# Mutations in a minibinder against GroES

The binder covers a surface of strands and loops on the co-chaperonin GroES from the Patescibacteria group. Hydrophobic strand residues form much of this patch, with charged side chains around them and a lysine-rich N-terminal segment alongside. All structures and outcomes described here are model predictions, and none comes from an experiment.

Target sequence: MAKKPNIEPLGENVLIEPAKSNSKTASGIVLPDTSEEKPQEGVVIAVGMDKKIKVKAGQKVIYSKYSGNEIKIGEAEYLLVKNEDILAIVK

Starting binder, a helical protein of 92 residues: SREDRREFRRLMREFERFLRRDDDDEDFKDEAYRYLSQLIILALQMLDEEGRRDAERFREFMIRLAEAEDEISQAEFRRRLLDFLREVLAEQ

Predicted starting complex, target first:
């Protein structure tokens, strides 16, 4: 059997690549991350097997970062979020 | 690593064989996206520039395929996947 990747979302989990943030200002001041509860945008990289999941790999989504877990795959950072925290598909 | 590159190639060949089956499984598209997801993750795990390039290449293809999905037949969906995968395999 082919070796599986180290990370595979289980259950209702969805692996998301966050959209890149441009949080740096022209003055170099780091903005407070007070928008952590704001909806974020990203691309679905992988989905769990639960039938409740309605998003698919390749789709752009808006999600809530509140309960998400940051993971690294290689040197890149991704988020593992629950299906319930995915708010919309961006068309 | 060499082990991750070897598994990446194995999975690509397994995916090609999956795509060549002449069945009308209702889960066909979902399984195809699962293969693409796995290939992206394996490529990222290689931790080198070639792996990052492969991951980006597969990610971009997956996004375009998903955008077109509702506008193309399952036969066209399969054909695009086969064409892409065979192109990548030929470059190995």
């Amino acid at each position: 059997m082919a070796k599986k990747p180290n990370i595979e979302p289980l259950g209702e989990n969805v692996l998301i690549e966050p959209a890149k943030s441009n949080s740096k200002t022209a003055s170099g001041i780091v903005l407070p991350d007070t928008s952590e509860e704001k909806p974020q945008e990203g691309v679905v990289i992988a989905v769990g097997m639960d039938k409740k999941i309605k998003v698919k790999a390749g789709q752009k989504v808006i999600y809530s970062k509140y309960s998400g877990n940051e993971i690294k795959i290689g040197e890149a950072e991704y988020l593992l979020v629950k299906n319930e925290d995915i708010l919309a598909i961006v068309k | 690593s060499r082990e991750d590159r070897r598994e990446f190639r194995r999975l690509m060949r397994e995916f090609e064989r999956f795509l060549r089956r002449d069945d009308d499984d209702e889960d066909f598209k979902d399984e195809a996206y699962r293969y693409l997801s796995q290939l992206i993750i394996l490529a990222l795990q290689m931790l080198d520039e070639e792996g990052r390039r492969d991951a980006e290449r597969f990610r971009e293809f997956m996004i375009r395929l998903a955008e077109a999905e509702d506008e193309i037949s399952q036969a066209e969906f399969r054909r695009r996947l086969l064409d892409f995968l065979r192109e990548v395999l030929a470059e190995q």

Binder helix 2 lays I41 against target P5, L15 and I73, and L44 against target I73 and Y78, while its S37 hydrogen bonds to the backbone of target I45. Helix 3 covers target V43, A57 and G58 and forms salt bridges with target E17 and K56. Helix 1 touches target K3.

Each mutant is built on and compared with the baseline, the best design up to that point. Residues belong to the binder unless marked as the target's.

## L to F at position 42, E to R at position 56

This pair gives a predicted gain and becomes the baseline. On helix 2, L42 rests against target P5, whereas the larger F42 only grazes it. Position 56 on helix 3 has no lasting contact with either charge. Elsewhere, R52 gains a salt bridge to target E75, and Q45 loses its hydrogen bond to the backbone of target N6. The new bridge may contribute, but neither mutation can be credited separately.

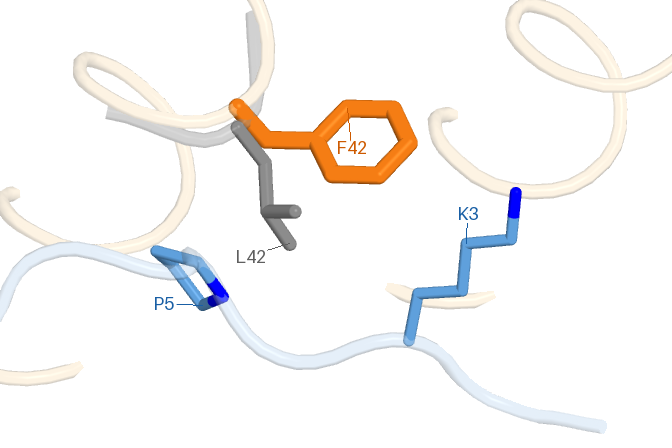
L to F at position 42 beside target K3 and P5, with the old side chain gray, the new one orange and target residues blue. In every panel, a dashed line is a polar contact in that particular model; the text follows the consensus of the predictions, so the two can differ.

## Q to A at position 74

Alanine here leaves the prediction essentially unchanged, and the baseline keeps Q74. Neither side chain engages the target from this site on helix 4, so removing the amide plausibly costs the interface nothing.

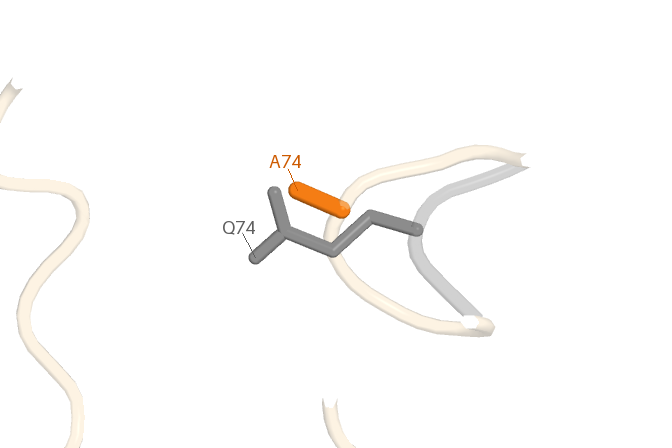
Q to A at position 74, with no target residue near enough to draw.

## Y to R at position 33

Arginine is expected to help greatly and is carried forward. On helix 2, Y33 lies against target A57. R33 keeps that contact and extends to target K56, despite bringing two positive charges close together. Contact between their long aliphatic stems may outweigh the repulsion, although the contacts do not fully explain so large a gain.

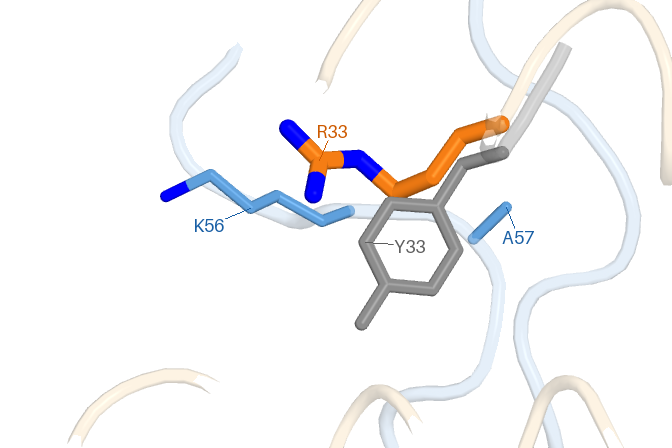
Y to R at position 33, with target K56 and A57.

## S to D at position 37, A to E at position 66

The two acidic mutations bring a large predicted loss and are dropped. In the baseline, S37 hydrogen bonds to the backbone of target I45 and touches target A46, while A66 on helix 3 sits against target G58. The mutant cannot be placed reliably on the target. Both sites approach the target's main chain, where a larger, charged group is probably hard to accommodate, but either mutation could be responsible.

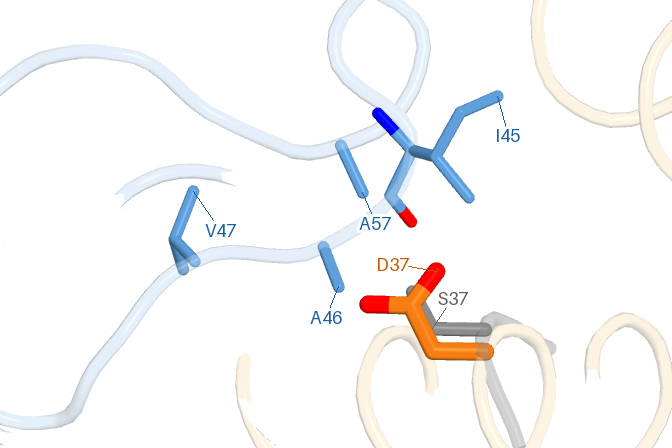
S to D at position 37, overlaid on the baseline pose near target I45, A46 and A57.

## I to M at position 41

Methionine is expected to hurt, so I41 stays. This helix 2 isoleucine contacts target L15 in the baseline, and M41 reaches target I7 and I73 as well. However, L47 shifts from target G74 to I73, and the bridge between R52 and target E75 disappears. The longer, unbranched chain may disturb the neighboring fit: touching more of the target need not improve a design.

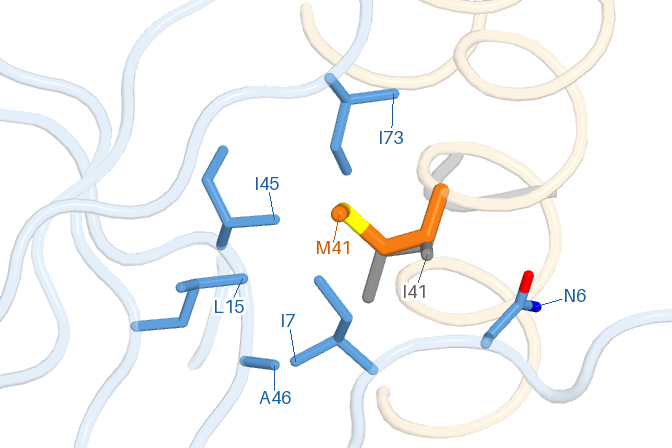
I to M at position 41, among target I7, L15 and I73.

## R to W at position 52, R to K at position 59, A to P at position 66, E to Q at position 69

These helix 3 mutations amount to a predicted loss and are not kept. W52 touches target E75 but cannot form arginine's salt bridge. K59 preserves the bridge to target E17 and adds contact with target I45. P66 loses alanine's contact with target G58, and Q69 gives up a faint one with target K56.

New links from D30 to target K56 and from R33 to the backbone of target A57 apparently do not compensate. Proline may also distort the helix, though its effect is not isolated.

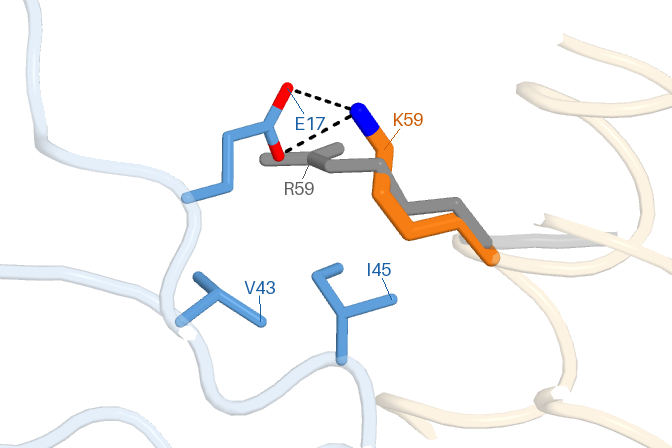
R to K at position 59, with target E17, V43 and I45.

## R to E at position 10

The prediction holds level with this charge reversal, and the baseline stands. Neither arginine nor glutamate makes a persistent target contact from this helix 1 site, which may explain the indifference.

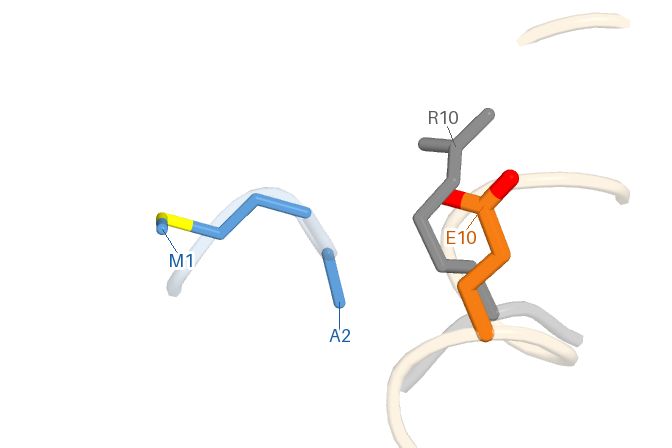
R to E at position 10, near target M1 and A2.

## R to F at position 34, I to V at position 41

A large predicted loss follows from this helix 2 pair, and both are discarded. R34 lies against target M49, whereas F34 meets target E8, an unpromising partner for a nonpolar ring. The shorter V41 touches target I7 in place of L15. Together with the methionine mutant, this suggests that isoleucine's shape suits position 41, but F34 could account for much of the loss.

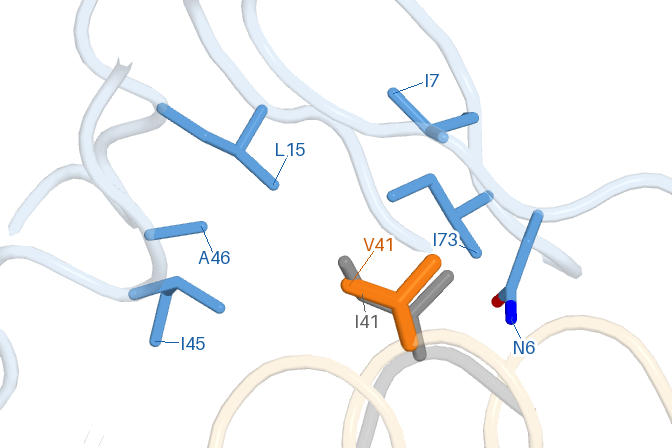
I to V at position 41, among target I7, L15 and I73.

## E to D at position 3, R to Q at position 33, R to F at position 59, A to I at position 66

This combination is expected to hurt badly and is set aside. The baseline has E3 of helix 1 on target M1, R33 on target K56 and A57, R59 paired with target E17, and A66 on target G58. No dependable arrangement emerges for the mutant. Losing the favorable R33 or crowding position 66 are plausible causes that cannot be separated here.

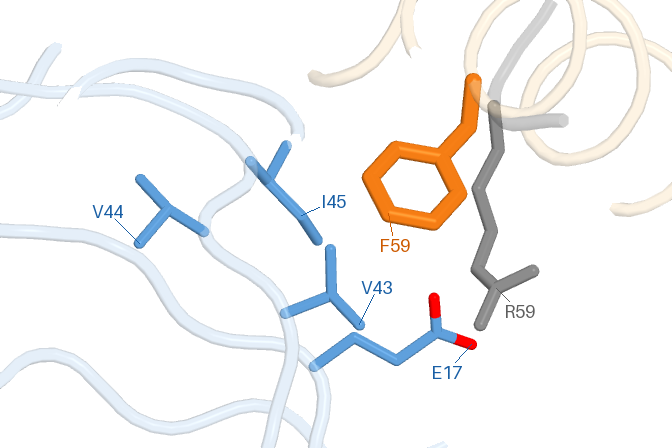
R to F at position 59, with target E17, V43 and I45.

## E to Q at position 3, R to E at position 33, L to R at position 44, A to L at position 66

The result is a large predicted loss, and the baseline is retained. The mutant's placement is too uncertain to assign new contacts. Besides altering the residues that meet target M1, K56, A57 and G58, it puts a charge where L44 covers target I73 and Y78. That hydrophobic patch probably suits arginine poorly, although the charge reversal at 33 and the bulk at 66 are also suspects.

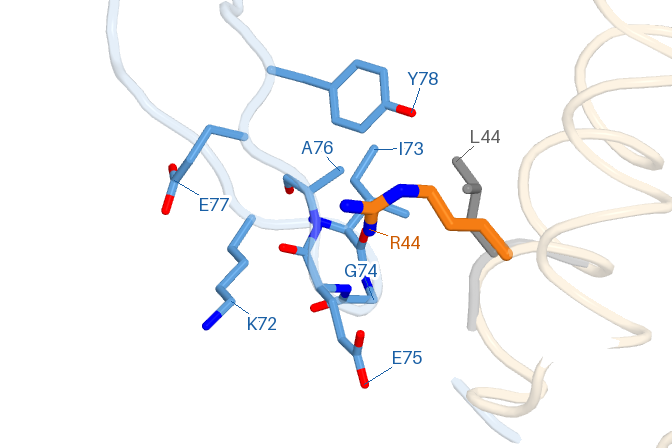
L to R at position 44, superimposed on the baseline pose near target I73, E75 and Y78.

## I to V at position 63

Valine is expected neither to help nor to hurt, and I63 stays in the baseline. The contact made by this helix 3 residue moves from target V43 to G58. A slightly smaller side chain that is still branched and nonpolar seems to serve equally well.

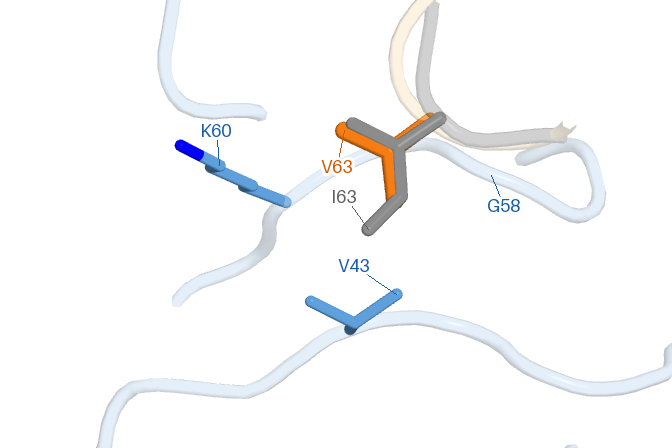
I to V at position 63, with target V43, G58 and K60.

## Q to L at position 45, R to Q at position 59

Together these produce a steep predicted loss, so neither is adopted. In the baseline, Q45 on helix 2 hydrogen bonds to the backbone of target P5, and R59 bridges to target E17. Leucine's side chain cannot hydrogen bond, and glutamine lacks the charge for a salt bridge. The mutant has no trustworthy modelled position, and the two effects remain entangled.

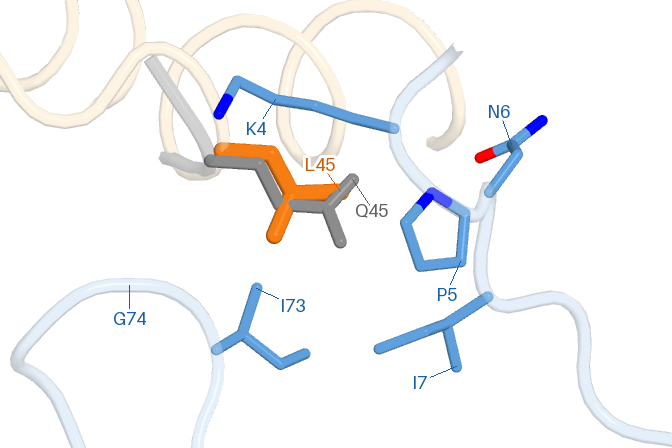
Q to L at position 45, overlaid on the baseline pose near target P5, N6 and I7.

## R to E at position 21

Glutamate makes no appreciable difference to the prediction and is not taken up. Position 21 lies in a loop away from the target, where neither charge finds a partner across the interface.

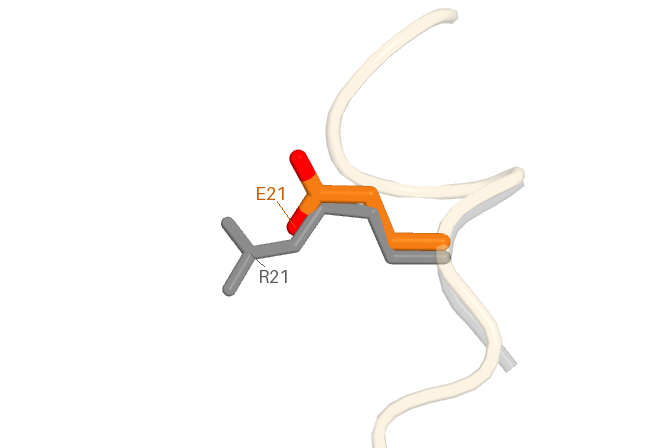
R to E at position 21, with no target residue within drawing range.

## I to W at position 63

Tryptophan causes a large predicted loss and is rejected. I63 rests on target V43, while W63 lies against target K60 instead. Since valine is tolerated, the likely problem is size: the indole may not fit where a compact aliphatic group sits against the strands.

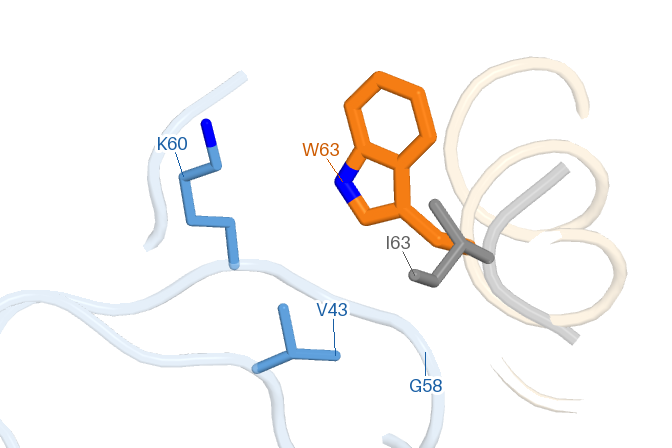
I to W at position 63, with target V43, G58 and K60.

## E to Q at position 3, E to K at position 7, L to M at position 44, R to Y at position 59

This set is expected to hurt severely and goes no further. In the baseline, E3 meets target M1, E7 brushes target K3, L44 covers target I73 and Y78, and R59 pairs with target E17. The mutant does not dock convincingly. K7 might repel the target's N-terminal lysines, and methionine might fit less snugly than leucine, but no single cause is established.

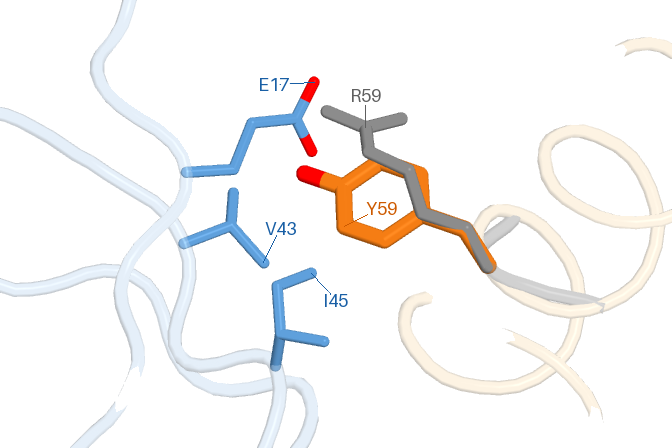
R to Y at position 59, laid over the baseline pose beside target E17, V43 and I45.

## D to E at position 4, L to F at position 47, M to R at position 62, I to M at position 63

The predicted loss is large, and the baseline is unchanged. Before mutation, D4 on helix 1 bridges to target K4, loop residue L47 touches target G74, M62 covers target I45, A57 and G58, and I63 meets target V43. Afterwards the binder's location is uncertain. Burying arginine's charge on the nonpolar patch beneath position 62 is a reasonable explanation, though untested alone.

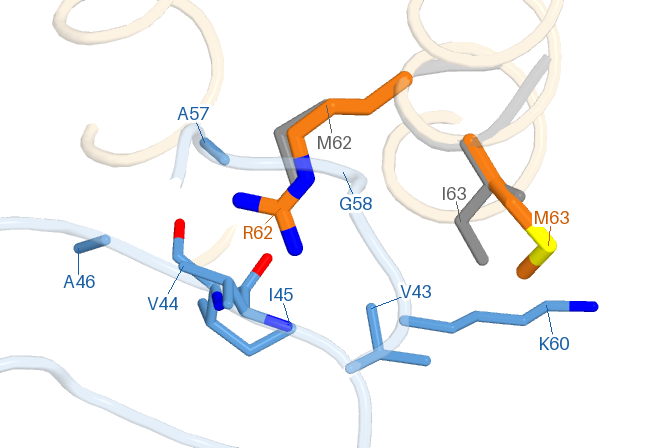
M to R at position 62 and I to M at position 63, overlaid on the baseline pose near target V43, I45, A57 and G58.

## R to E at position 59

Reversing this charge leaves the prediction about even, and R59 is retained. The salt bridge to target E17 disappears, and E59 sits near that like charge while touching target I45. The new contact may compensate, or the bridge may be worth little, as is common near solvent. Loss of this bridge alone is therefore unlikely to explain the earlier mutants that alter position 59.

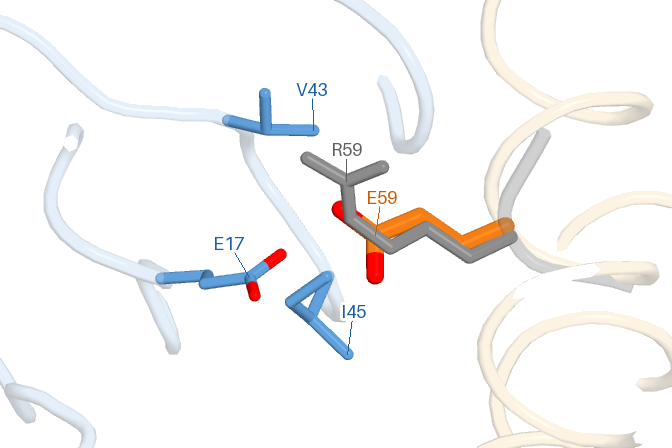
R to E at position 59, with target E17, V43 and I45.

## E to N at position 7, R to E at position 10, M to L at position 62, I to V at position 63

This mutant yields a predicted gain and becomes the baseline. On helix 1, N7 settles against target K3, which E7 only brushes, and E10 lightly touches target A2. Nearby, L11 gains contact with target K4, and E14 meets target A2 and hydrogen bonds to its backbone. On helix 3, L62 keeps target A57 and G58 but leaves target I45, while V63 stays on target V43.

D4 loses its bridge to target K4, Q45 its hydrogen bond to target P5, and R59 its close packing with target E17. A closer fit of helix 1 along the target's N-terminus may outweigh these losses. The mutations at 10 and 63 are neutral alone, which points to position 7, position 62 or a combined effect.

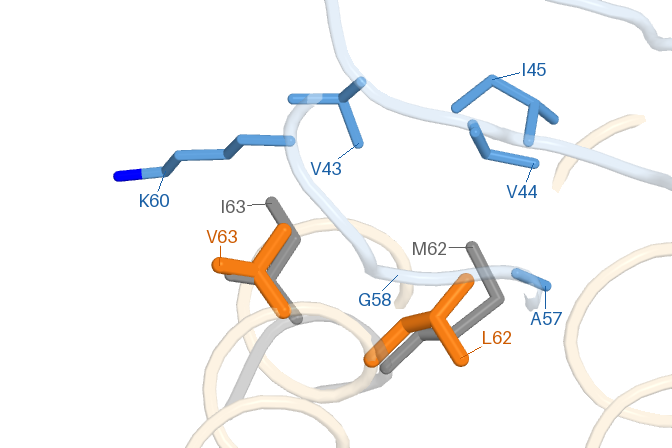
M to L at position 62 and I to V at position 63, with target V43, I45, A57 and G58.

## The resulting design and what the target favors

The best design overall is this last mutant: SREDRRNFRELMREFERFLRRDDDDEDFKDEARRYLSQLIIFALQMLDEEGRRDARRFREFLVRLAEAEDEISQAEFRRRLLDFLREVLAEQ

It carries N7, E10, R33, F42, R56, L62 and V63, a large predicted gain over the start, and its interface is modelled with confidence. In this complex, F42 lies against target K3, K4 and P5.

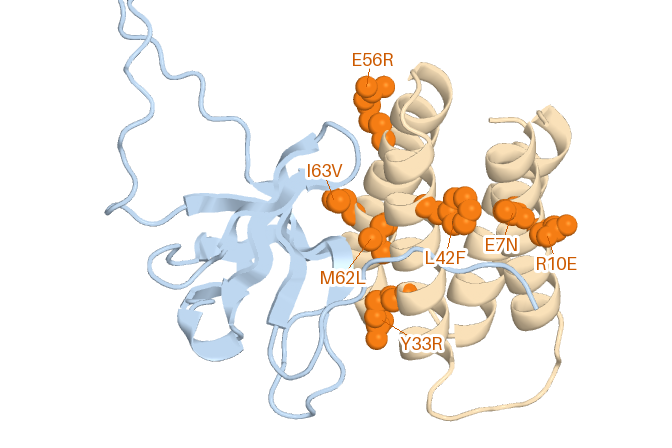
The whole final complex, with the target pale blue, the binder pale orange and side chains that differ from the start as orange spheres.

The predictions favor an interface carried by moderately sized aliphatic side chains on helices 2 and 3: I41 on target P5 and L15, L44 on target I73 and Y78, L62 on target A57 and G58, and valine or isoleucine at 63 near target V43. Single mutations support the preferences at 41 and 63, while those at 44 and 62 rest on combined mutants. The same caution applies to keeping S37 and A66 small beside the target's backbone.

Around this core, arginine at 33 is the clearest individual predicted gain. The best design also places helix 1 along target A2, K3 and K4. Charge pairing alone is a poor guide, since R33 is favored beside a lysine and position 59 tolerates either charge beside a glutamate.

The predictions argue directly against tryptophan at 63 and methionine at 41. With less certainty, they also disfavor charges at 37, 44 and 62, and proline or anything bulkier than alanine at 66.